Engineer: The target is a bacterial Rrf2 family transcriptional regulator: MNLTRAGEYAVRCVLFLSLHEPSEIVNRKKISAAMDIPSQFLSKIAQRLSRGGLIVITQGSKGGYQLLRAPEEITLLDVIECVEGDIGLNTCILRPESCARTPGCPVHEVWDKARNALRQVLRAADFATLAAREKHSDSS

The starting design is a 67-residue minibinder: QSREDLVDDVFDYIFPNEAETFEEGKRYAEQYIEKYLSNLSEKEREQIFEEVLRIAKEYEFFPDANQ

Structure prediction before any mutation:
Amino acid sequence: MNLTRAGEYAVRCVLFLSLHEPSEIVNRKKISAAMDIPSQFLSKIAQRLSRGGLIVITQGSKGGYQLLRAPEEITLLDVIECVEGDIGLNTCILRPESCARTPGCPVHEVWDKARNALRQVLRAADFATLAAREKHSDSS
Amino acid sequence: QSREDLVDDVFDYIFPNEAETFEEGKRYAEQYIEKYLSNLSEKEREQIFEEVLRIAKEYEFFPDANQ
Repeated sequence: MNLTRAGEYAVRCVLFLSLHEPSEIVNRKKISAAMDIPSQFLSKIAQRLSRGGLIVITQGSKGGYQLLRAPEEITLLDVIECVEGDIGLNTCILRPESCARTPGCPVHEVWDKARNALRQVLRAADFATLAAREKHSDSS
Repeated sequence: QSREDLVDDVFDYIFPNEAETFEEGKRYAEQYIEKYLSNLSEKEREQIFEEVLRIAKEYEFFPDANQ
């Protein structure tokens, strides 16, 4: 399963903001250019991140985006679910009523375990750690 | 202000209004252009509108756009 473009770009956006001072408003064109995000896609993603309480959008010619939370309080899971919604590896996880077999289904149980393991990995990855690694990477 | 900047401003208006269909997105684009870009010529407004629609289709911002 792959992230959508929106999820990928949202992660890039939050990572770039995490490299800046917590109160710094980062210009949208700077984010777009640095992280190779189309400006209109960035606009869509920023609205979702703002509604999810992860960033603040400042309007106008001197505007841009800034984190609303400290990077150590933001996880990959937070950003991905903010933009993609709940991660369900299979329809029967997100919509249990869509399958009559779900109560007691052994395959459903495997999907649920896999989903929980994935969420655990994503929840463990905070943006302070990711930003520190980005600063030390020559391939950034 | 470049045309690209004006197009970006239109999307900054569309997305906060949570348009879910292509037709809703068009309505918000028309509202913004009429309200905030009335100082531009009709030709310039039309060019901005067409560019907004082209970009929305290209990036599939509205799944119903190709119906």

How does it sit?

Analyst: All structures and outcomes here are computed predictions, untested by experiment. Along the binder's first helix, Asp5 and Asp12 form salt bridges with target Lys29 and Arg28, Asp8 makes hydrogen bonds, and Phe11, Phe15 and Pro16 lie along the target helix bearing Gln40 and Gln47. Binder Glu18, in a loop, pairs with target Arg51. The binder's third helix and following loop bring Ile55, Tyr59 and Phe61 against the patch around target Pro38, Gln40 and Phe41.

Engineer: That is our reference, replaced only when a step improves on it. With alanine in place of Asp5 and glutamine in place of Glu18, does it bind less well?

Analyst: No, it is predicted to bind about as well. The salt bridges to target Lys29 and Arg51 disappear, though Gln18 still rests against the arginine. Neither bridge seems essential.

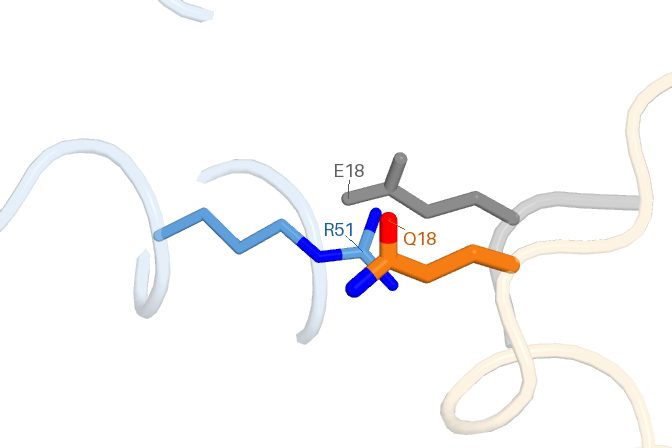
Glutamine in place of Glu18 beside target Arg51, with the old side chain gray, the new orange and target residues blue. Only one of the repeated predictions is pictured each time, with dashes for its possible hydrogen bonds; the text follows the consensus of the predictions, so the two can differ.

Engineer: Does leucine in place of both Tyr59 and Phe61 cost affinity?

Analyst: No, it gains predicted affinity and becomes the reference. Leu59 keeps target Pro38, loses Phe41 and adds a backbone hydrogen bond with Arg5. Leu61 keeps target Phe41 and the backbone bond with Lys44, but sheds other packing. Smaller nonpolar side chains may fit this patch better, though neither mutation can be credited alone.

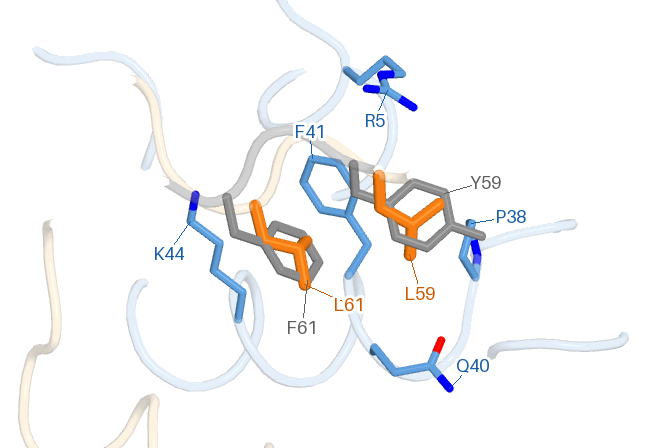
Leucine in place of Tyr59 and Phe61, with target Arg5, Pro38, Phe41 and Lys44.

Engineer: Might glycine in place of Glu18 and glutamine in place of Glu50 make binding poorer?

Analyst: No, modelled binding is similar. Gly18 lets go of target Arg51, again suggesting a dispensable bridge. Binder position 50, in the third helix, has no lasting contact either way.

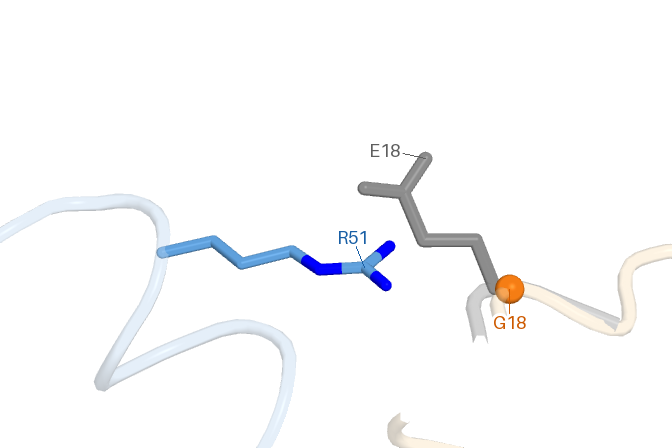
Glycine in place of Glu18, with target Arg51.

Engineer: Would glycine in place of Glu18 and tyrosine in place of Leu59 disrupt binding?

Analyst: Yes, predicted binding is weaker, with no reliable placement. The glycine was just tolerated, so suspicion falls on tyrosine, which may fit less well than leucine beside target Pro38 and Arg5.

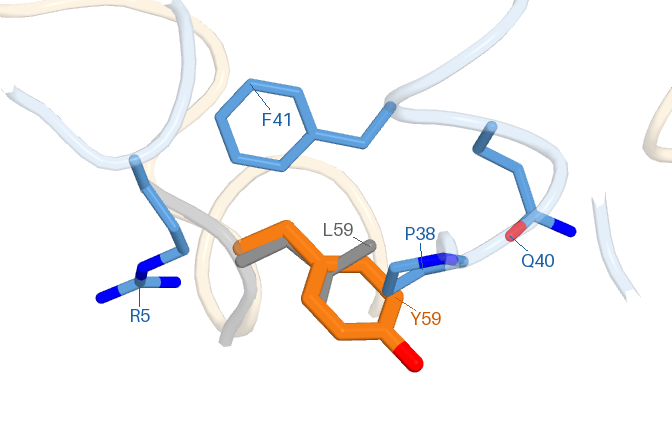
Tyrosine in place of Leu59, with target Arg5, Pro38 and Phe41.

Engineer: What follows from threonine in place of Asp12 and histidine in place of Ile55?

Analyst: Computed binding becomes far weaker, and the pose is uncertain. Threonine lacks the charge with which Asp12 meets target Arg28, while histidine puts a polar ring where Ile55 leans on target Gln40. Either could be responsible.

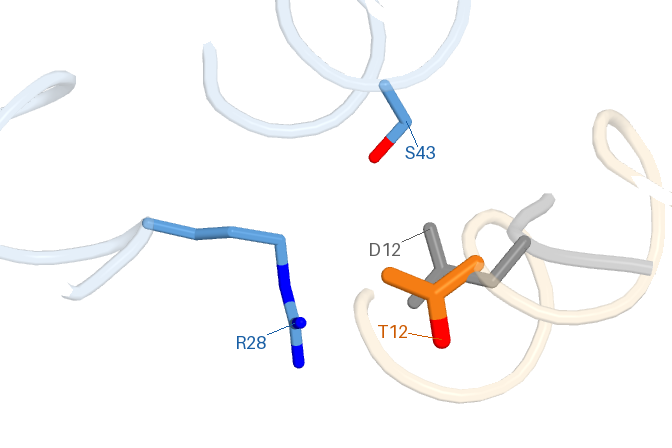
Threonine in place of Asp12, with target Arg28 and Ser43.

Engineer: What happens to affinity with phenylalanine in place of Leu59 and tyrosine in place of Phe62?

Analyst: Predicted affinity falls sharply, leaving no dependable pose. An aromatic ring may again be too bulky by target Pro38. The binder's loop residue Phe62 only grazes target Lys44, but its mutation could also matter.

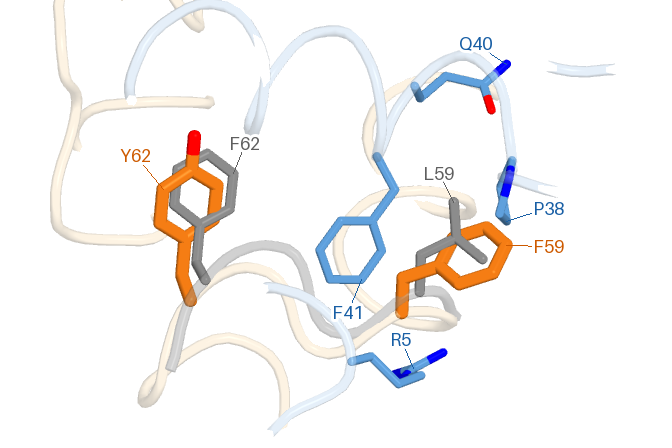
Phenylalanine in place of Leu59 and tyrosine in place of Phe62, overlaid on the earlier pose, with target Pro38 and Phe41.

Engineer: With glutamate in place of Asp8 and histidine in place of Glu60, does it bind less well?

Analyst: Yes, less well in the prediction, and its placement is unclear. Asp8 hydrogen-bonds to target Ser39 and Gln40, and a longer acid may overshoot them. Binder Glu60, in the loop, has no stable contact here, though its effect is not isolated.

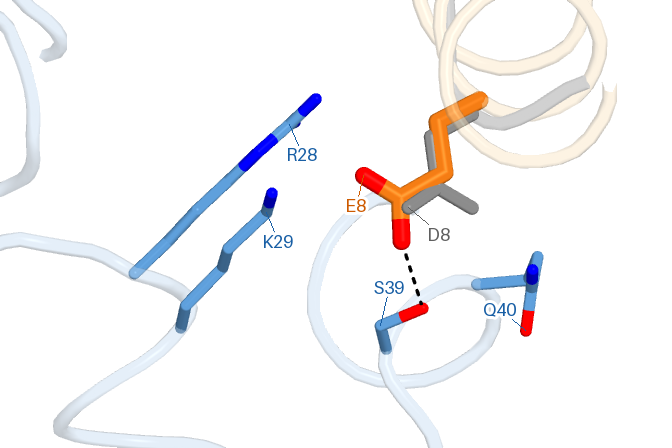
Glutamate in place of Asp8, with target Ser39 and Gln40.

Engineer: Would alanine in place of Pro16 and isoleucine in place of Lys57 disrupt binding?

Analyst: No, predicted binding is greatly enhanced, making this the reference. The contacts do not explain it: Ala16 merely brushes target Gln47, where proline sits snugly, and binder position 57 has no persistent contact before or after. Removing proline may steady the first helix, but either mutation could contribute.

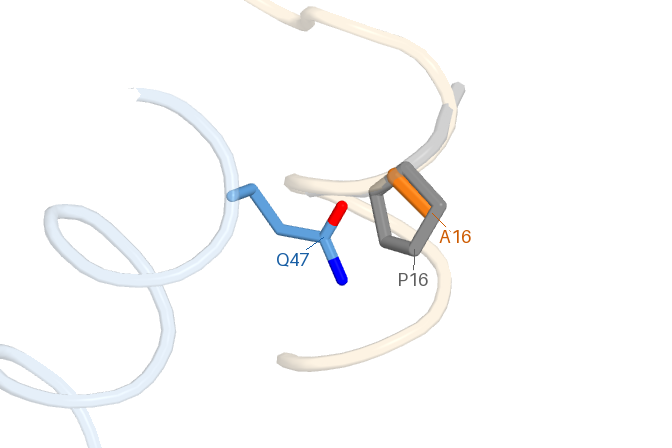
Alanine in place of Pro16, with target Gln47.

Engineer: Might tryptophan in place of Phe11 and isoleucine in place of Phe15 make binding poorer?

Analyst: Yes, far poorer binding is expected, with no settled pose. Phe11 covers target Gln40, and Phe15 spans target Ser43, Lys44 and Gln47. A larger ring and a branched side chain may match that helical surface badly.

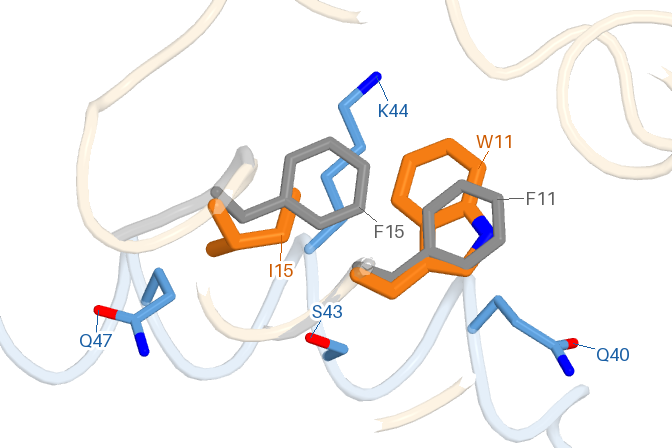
Tryptophan in place of Phe11 and isoleucine in place of Phe15, overlaid on the earlier pose, with target Gln40, Ser43, Lys44 and Gln47.

Engineer: What consequence do glutamate in place of Ala16 and tyrosine in place of Glu18 have?

Analyst: Essentially none for predicted binding, so the reference stays. Glu16 trades a glancing contact with target Gln47 for a hydrogen bond to target Gln59. Tyr18 lies against target Arg51 without a salt bridge. The changes may offset each other or simply matter little.

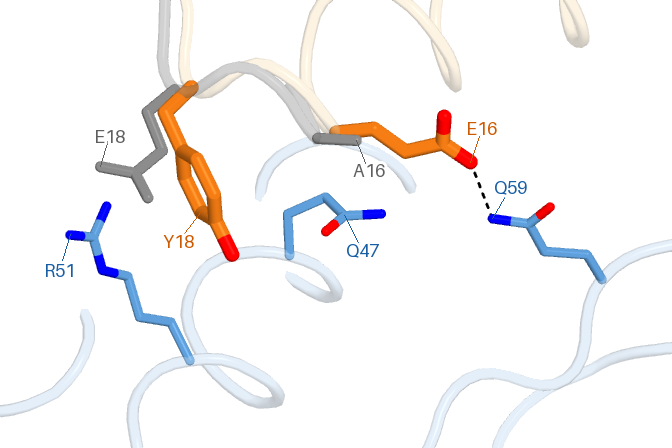
Glutamate in place of Ala16 and tyrosine in place of Glu18, with target Gln47, Arg51 and Gln59.

Engineer: What happens to affinity with tyrosine in place of Asp5 and serine in place of Leu59?

Analyst: Modelled affinity drops steeply, and the new contacts are uncertain. Serine is probably too small and polar to cover target Pro38. Losing the bridge to target Lys29 was tolerated with alanine, though a bulky tyrosine could differ.

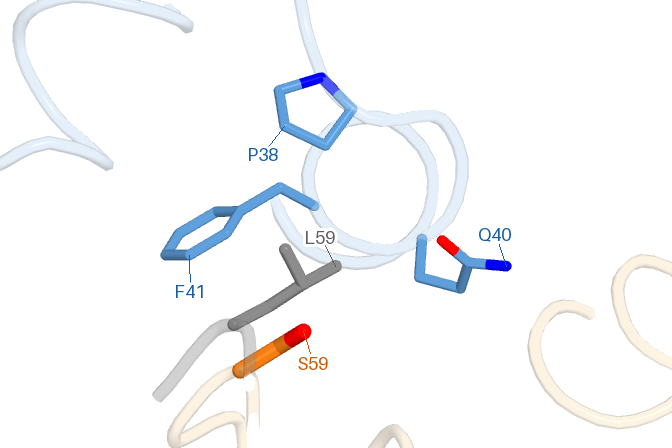
Serine in place of Leu59, with target Pro38, Gln40 and Phe41.

Engineer: With lysine in place of Phe15 and arginine in place of Glu18, does it bind less well?

Analyst: Yes, it is predicted to bind far less well, without a clear pose. The ring against target Lys44 and the acid pairing with target Arg51 both become positive side chains, which those residues probably repel.

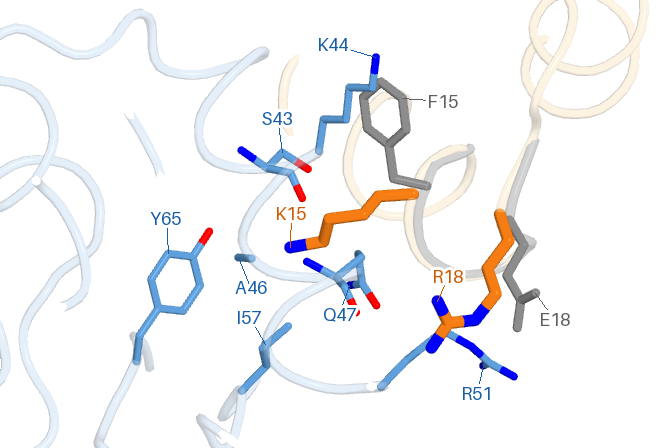
Lysine in place of Phe15 and arginine in place of Glu18, overlaid on the earlier pose, with target Lys44, Gln47 and Arg51.

Engineer: Is affinity lost with glutamine in place of Asp12 and glycine in place of Glu18?

Analyst: No, predicted affinity improves, and both are carried forward. Gln12 lies against target Arg28, giving up the salt bridge and the hydrogen bond to target Ser43. Gly18 hardly reaches target Arg51, which now forms a backbone hydrogen bond with binder Phe15. Glycine brought no gain earlier, hinting at glutamine, but the surrounding design has since changed.

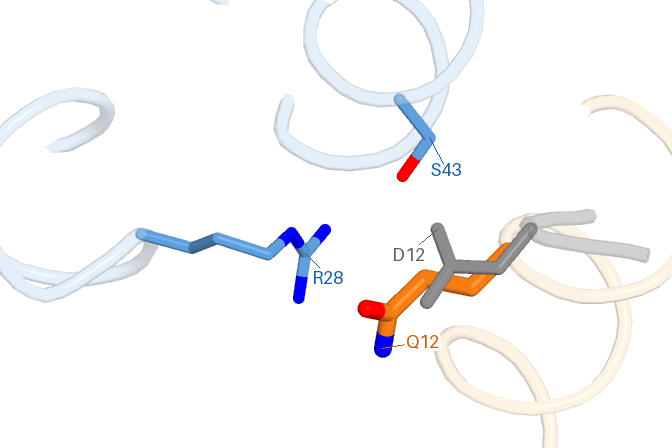
Glutamine in place of Asp12, with target Arg28 and Ser43.

Engineer: Might isoleucine in place of Glu60 and proline in place of Leu61 make binding poorer?

Analyst: Yes, much poorer binding is expected, with no trustworthy placement. In the reference, Glu60 now pairs with target Arg5, while Leu61 contacts target Gln40, Phe41 and Lys44. Isoleucine removes the charge, and proline may distort the loop.

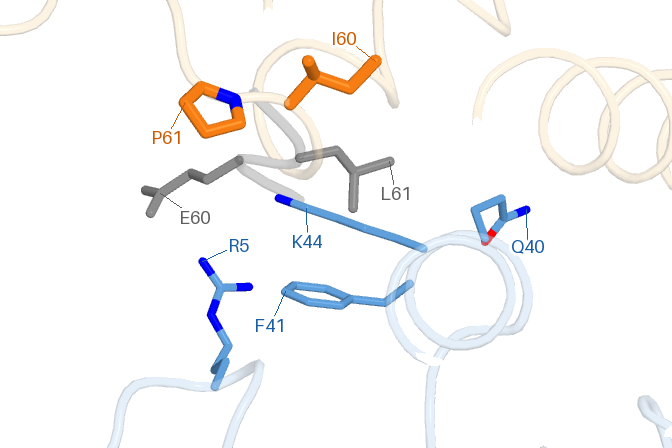
Isoleucine in place of Glu60 and proline in place of Leu61, overlaid on the earlier pose, with target Arg5, Phe41 and Lys44.

Engineer: Would glutamate in place of the binder's own Gln47 and glutamine in place of Glu50 disrupt binding?

Analyst: No, computed binding looks undisturbed. Neither third-helix position steadily engages the target, before or after.

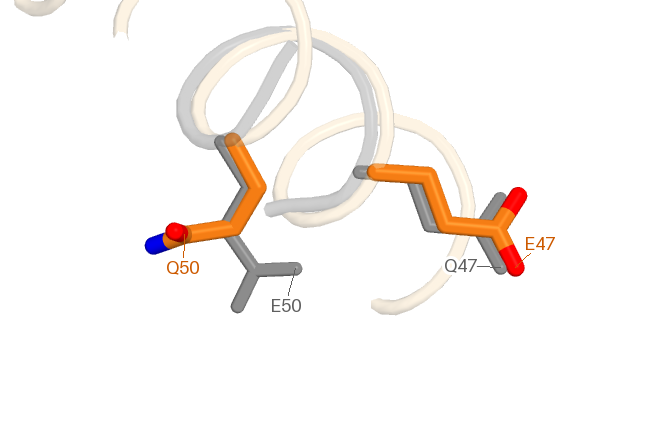
Glutamate in place of binder Gln47 and glutamine in place of Glu50, with no target residue near enough to draw.

Engineer: What follows from lysine in place of both Phe15 and Ala16?

Analyst: Predicted binding becomes far weaker, and the pose is unresolved. The ring spanning target Ser43, Lys44 and Gln47 is gone, and added positive charge probably suits the nearby Lys44 and Arg51 poorly.

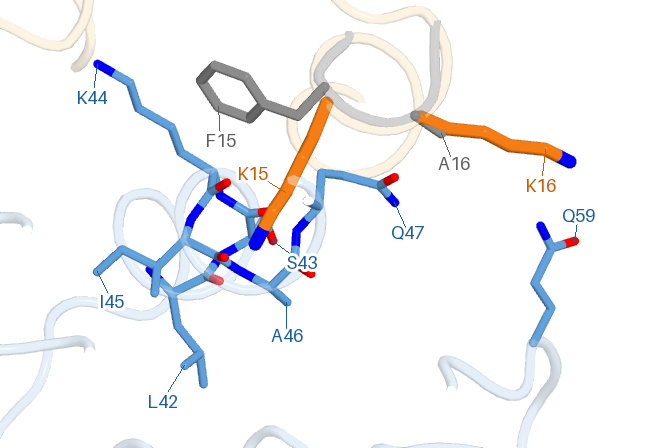
Lysine in place of Phe15 and Ala16, overlaid on the earlier pose, with target Ser43, Lys44 and Gln47.

Engineer: What happens to affinity with glutamate in place of Asp8 and alanine in place of Leu59?

Analyst: Expected affinity falls a long way, with no convincing pose. Glutamate may spoil the hydrogen bond to target Ser39, and alanine may be too short to cover target Pro38.

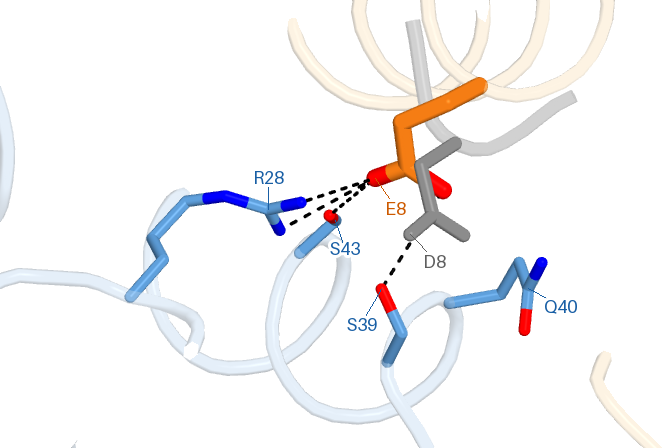
Glutamate in place of Asp8, with target Arg28, Ser39 and Gln40.

Engineer: With lysine in place of Phe11 and leucine in place of Ala16, does it bind less well?

Analyst: Yes, far less well as modelled, and its position is uncertain. Losing the ring on target Gln40 is a plausible cause. Ala16 only skims target Gln47 and Arg51, and glutamate was tolerated there, but leucine could still contribute.

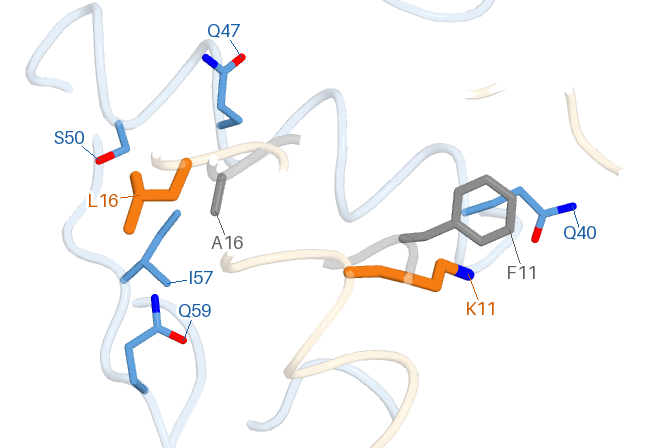
Lysine in place of Phe11 and leucine in place of Ala16, with target Gln40 and Gln47.

Engineer: Which design is best overall?

Analyst: The one carrying Gln12, Ala16, Gly18, Ile57, Leu59 and Leu61, predicted to bind far better than the start, with a confidently modelled interface: QSREDLVDDVFQYIFANGAETFEEGKRYAEQYIEKYLSNLSEKEREQIFEEVLRIAIELELFPDANQ

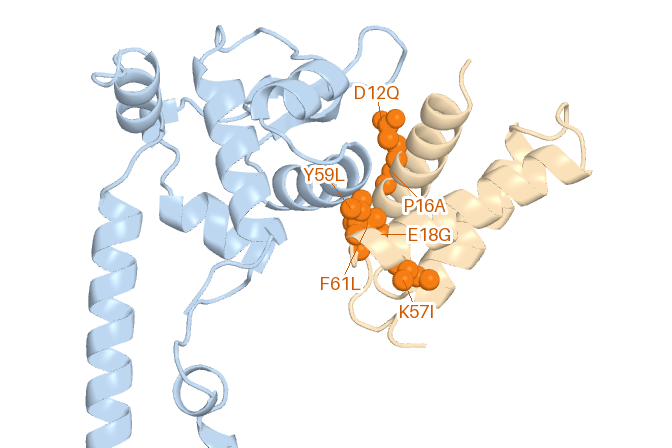
The final complex, with the target pale blue, the binder pale orange and side chains that differ from the start as orange spheres.

Engineer: What does this target want from a binder?

Analyst: The predictions favor phenylalanines at binder positions 11 and 15 along the target helix, with Ile55, Leu59 and Leu61 covering target Pro38, Gln40 and Phe41. Around these, they favor a short acid at 8 for target Ser39, glutamine at 12 against target Arg28, and alanine over proline at 16, alongside Ile57. Binder Glu60 pairs with target Arg5, while the salt bridges from positions 5 and 18 appear optional.

They disfavor aromatic or very small side chains at 59, lysine at 11 or 15, and proline at 61. Since the mutations come in pairs, each single-position preference remains an inference.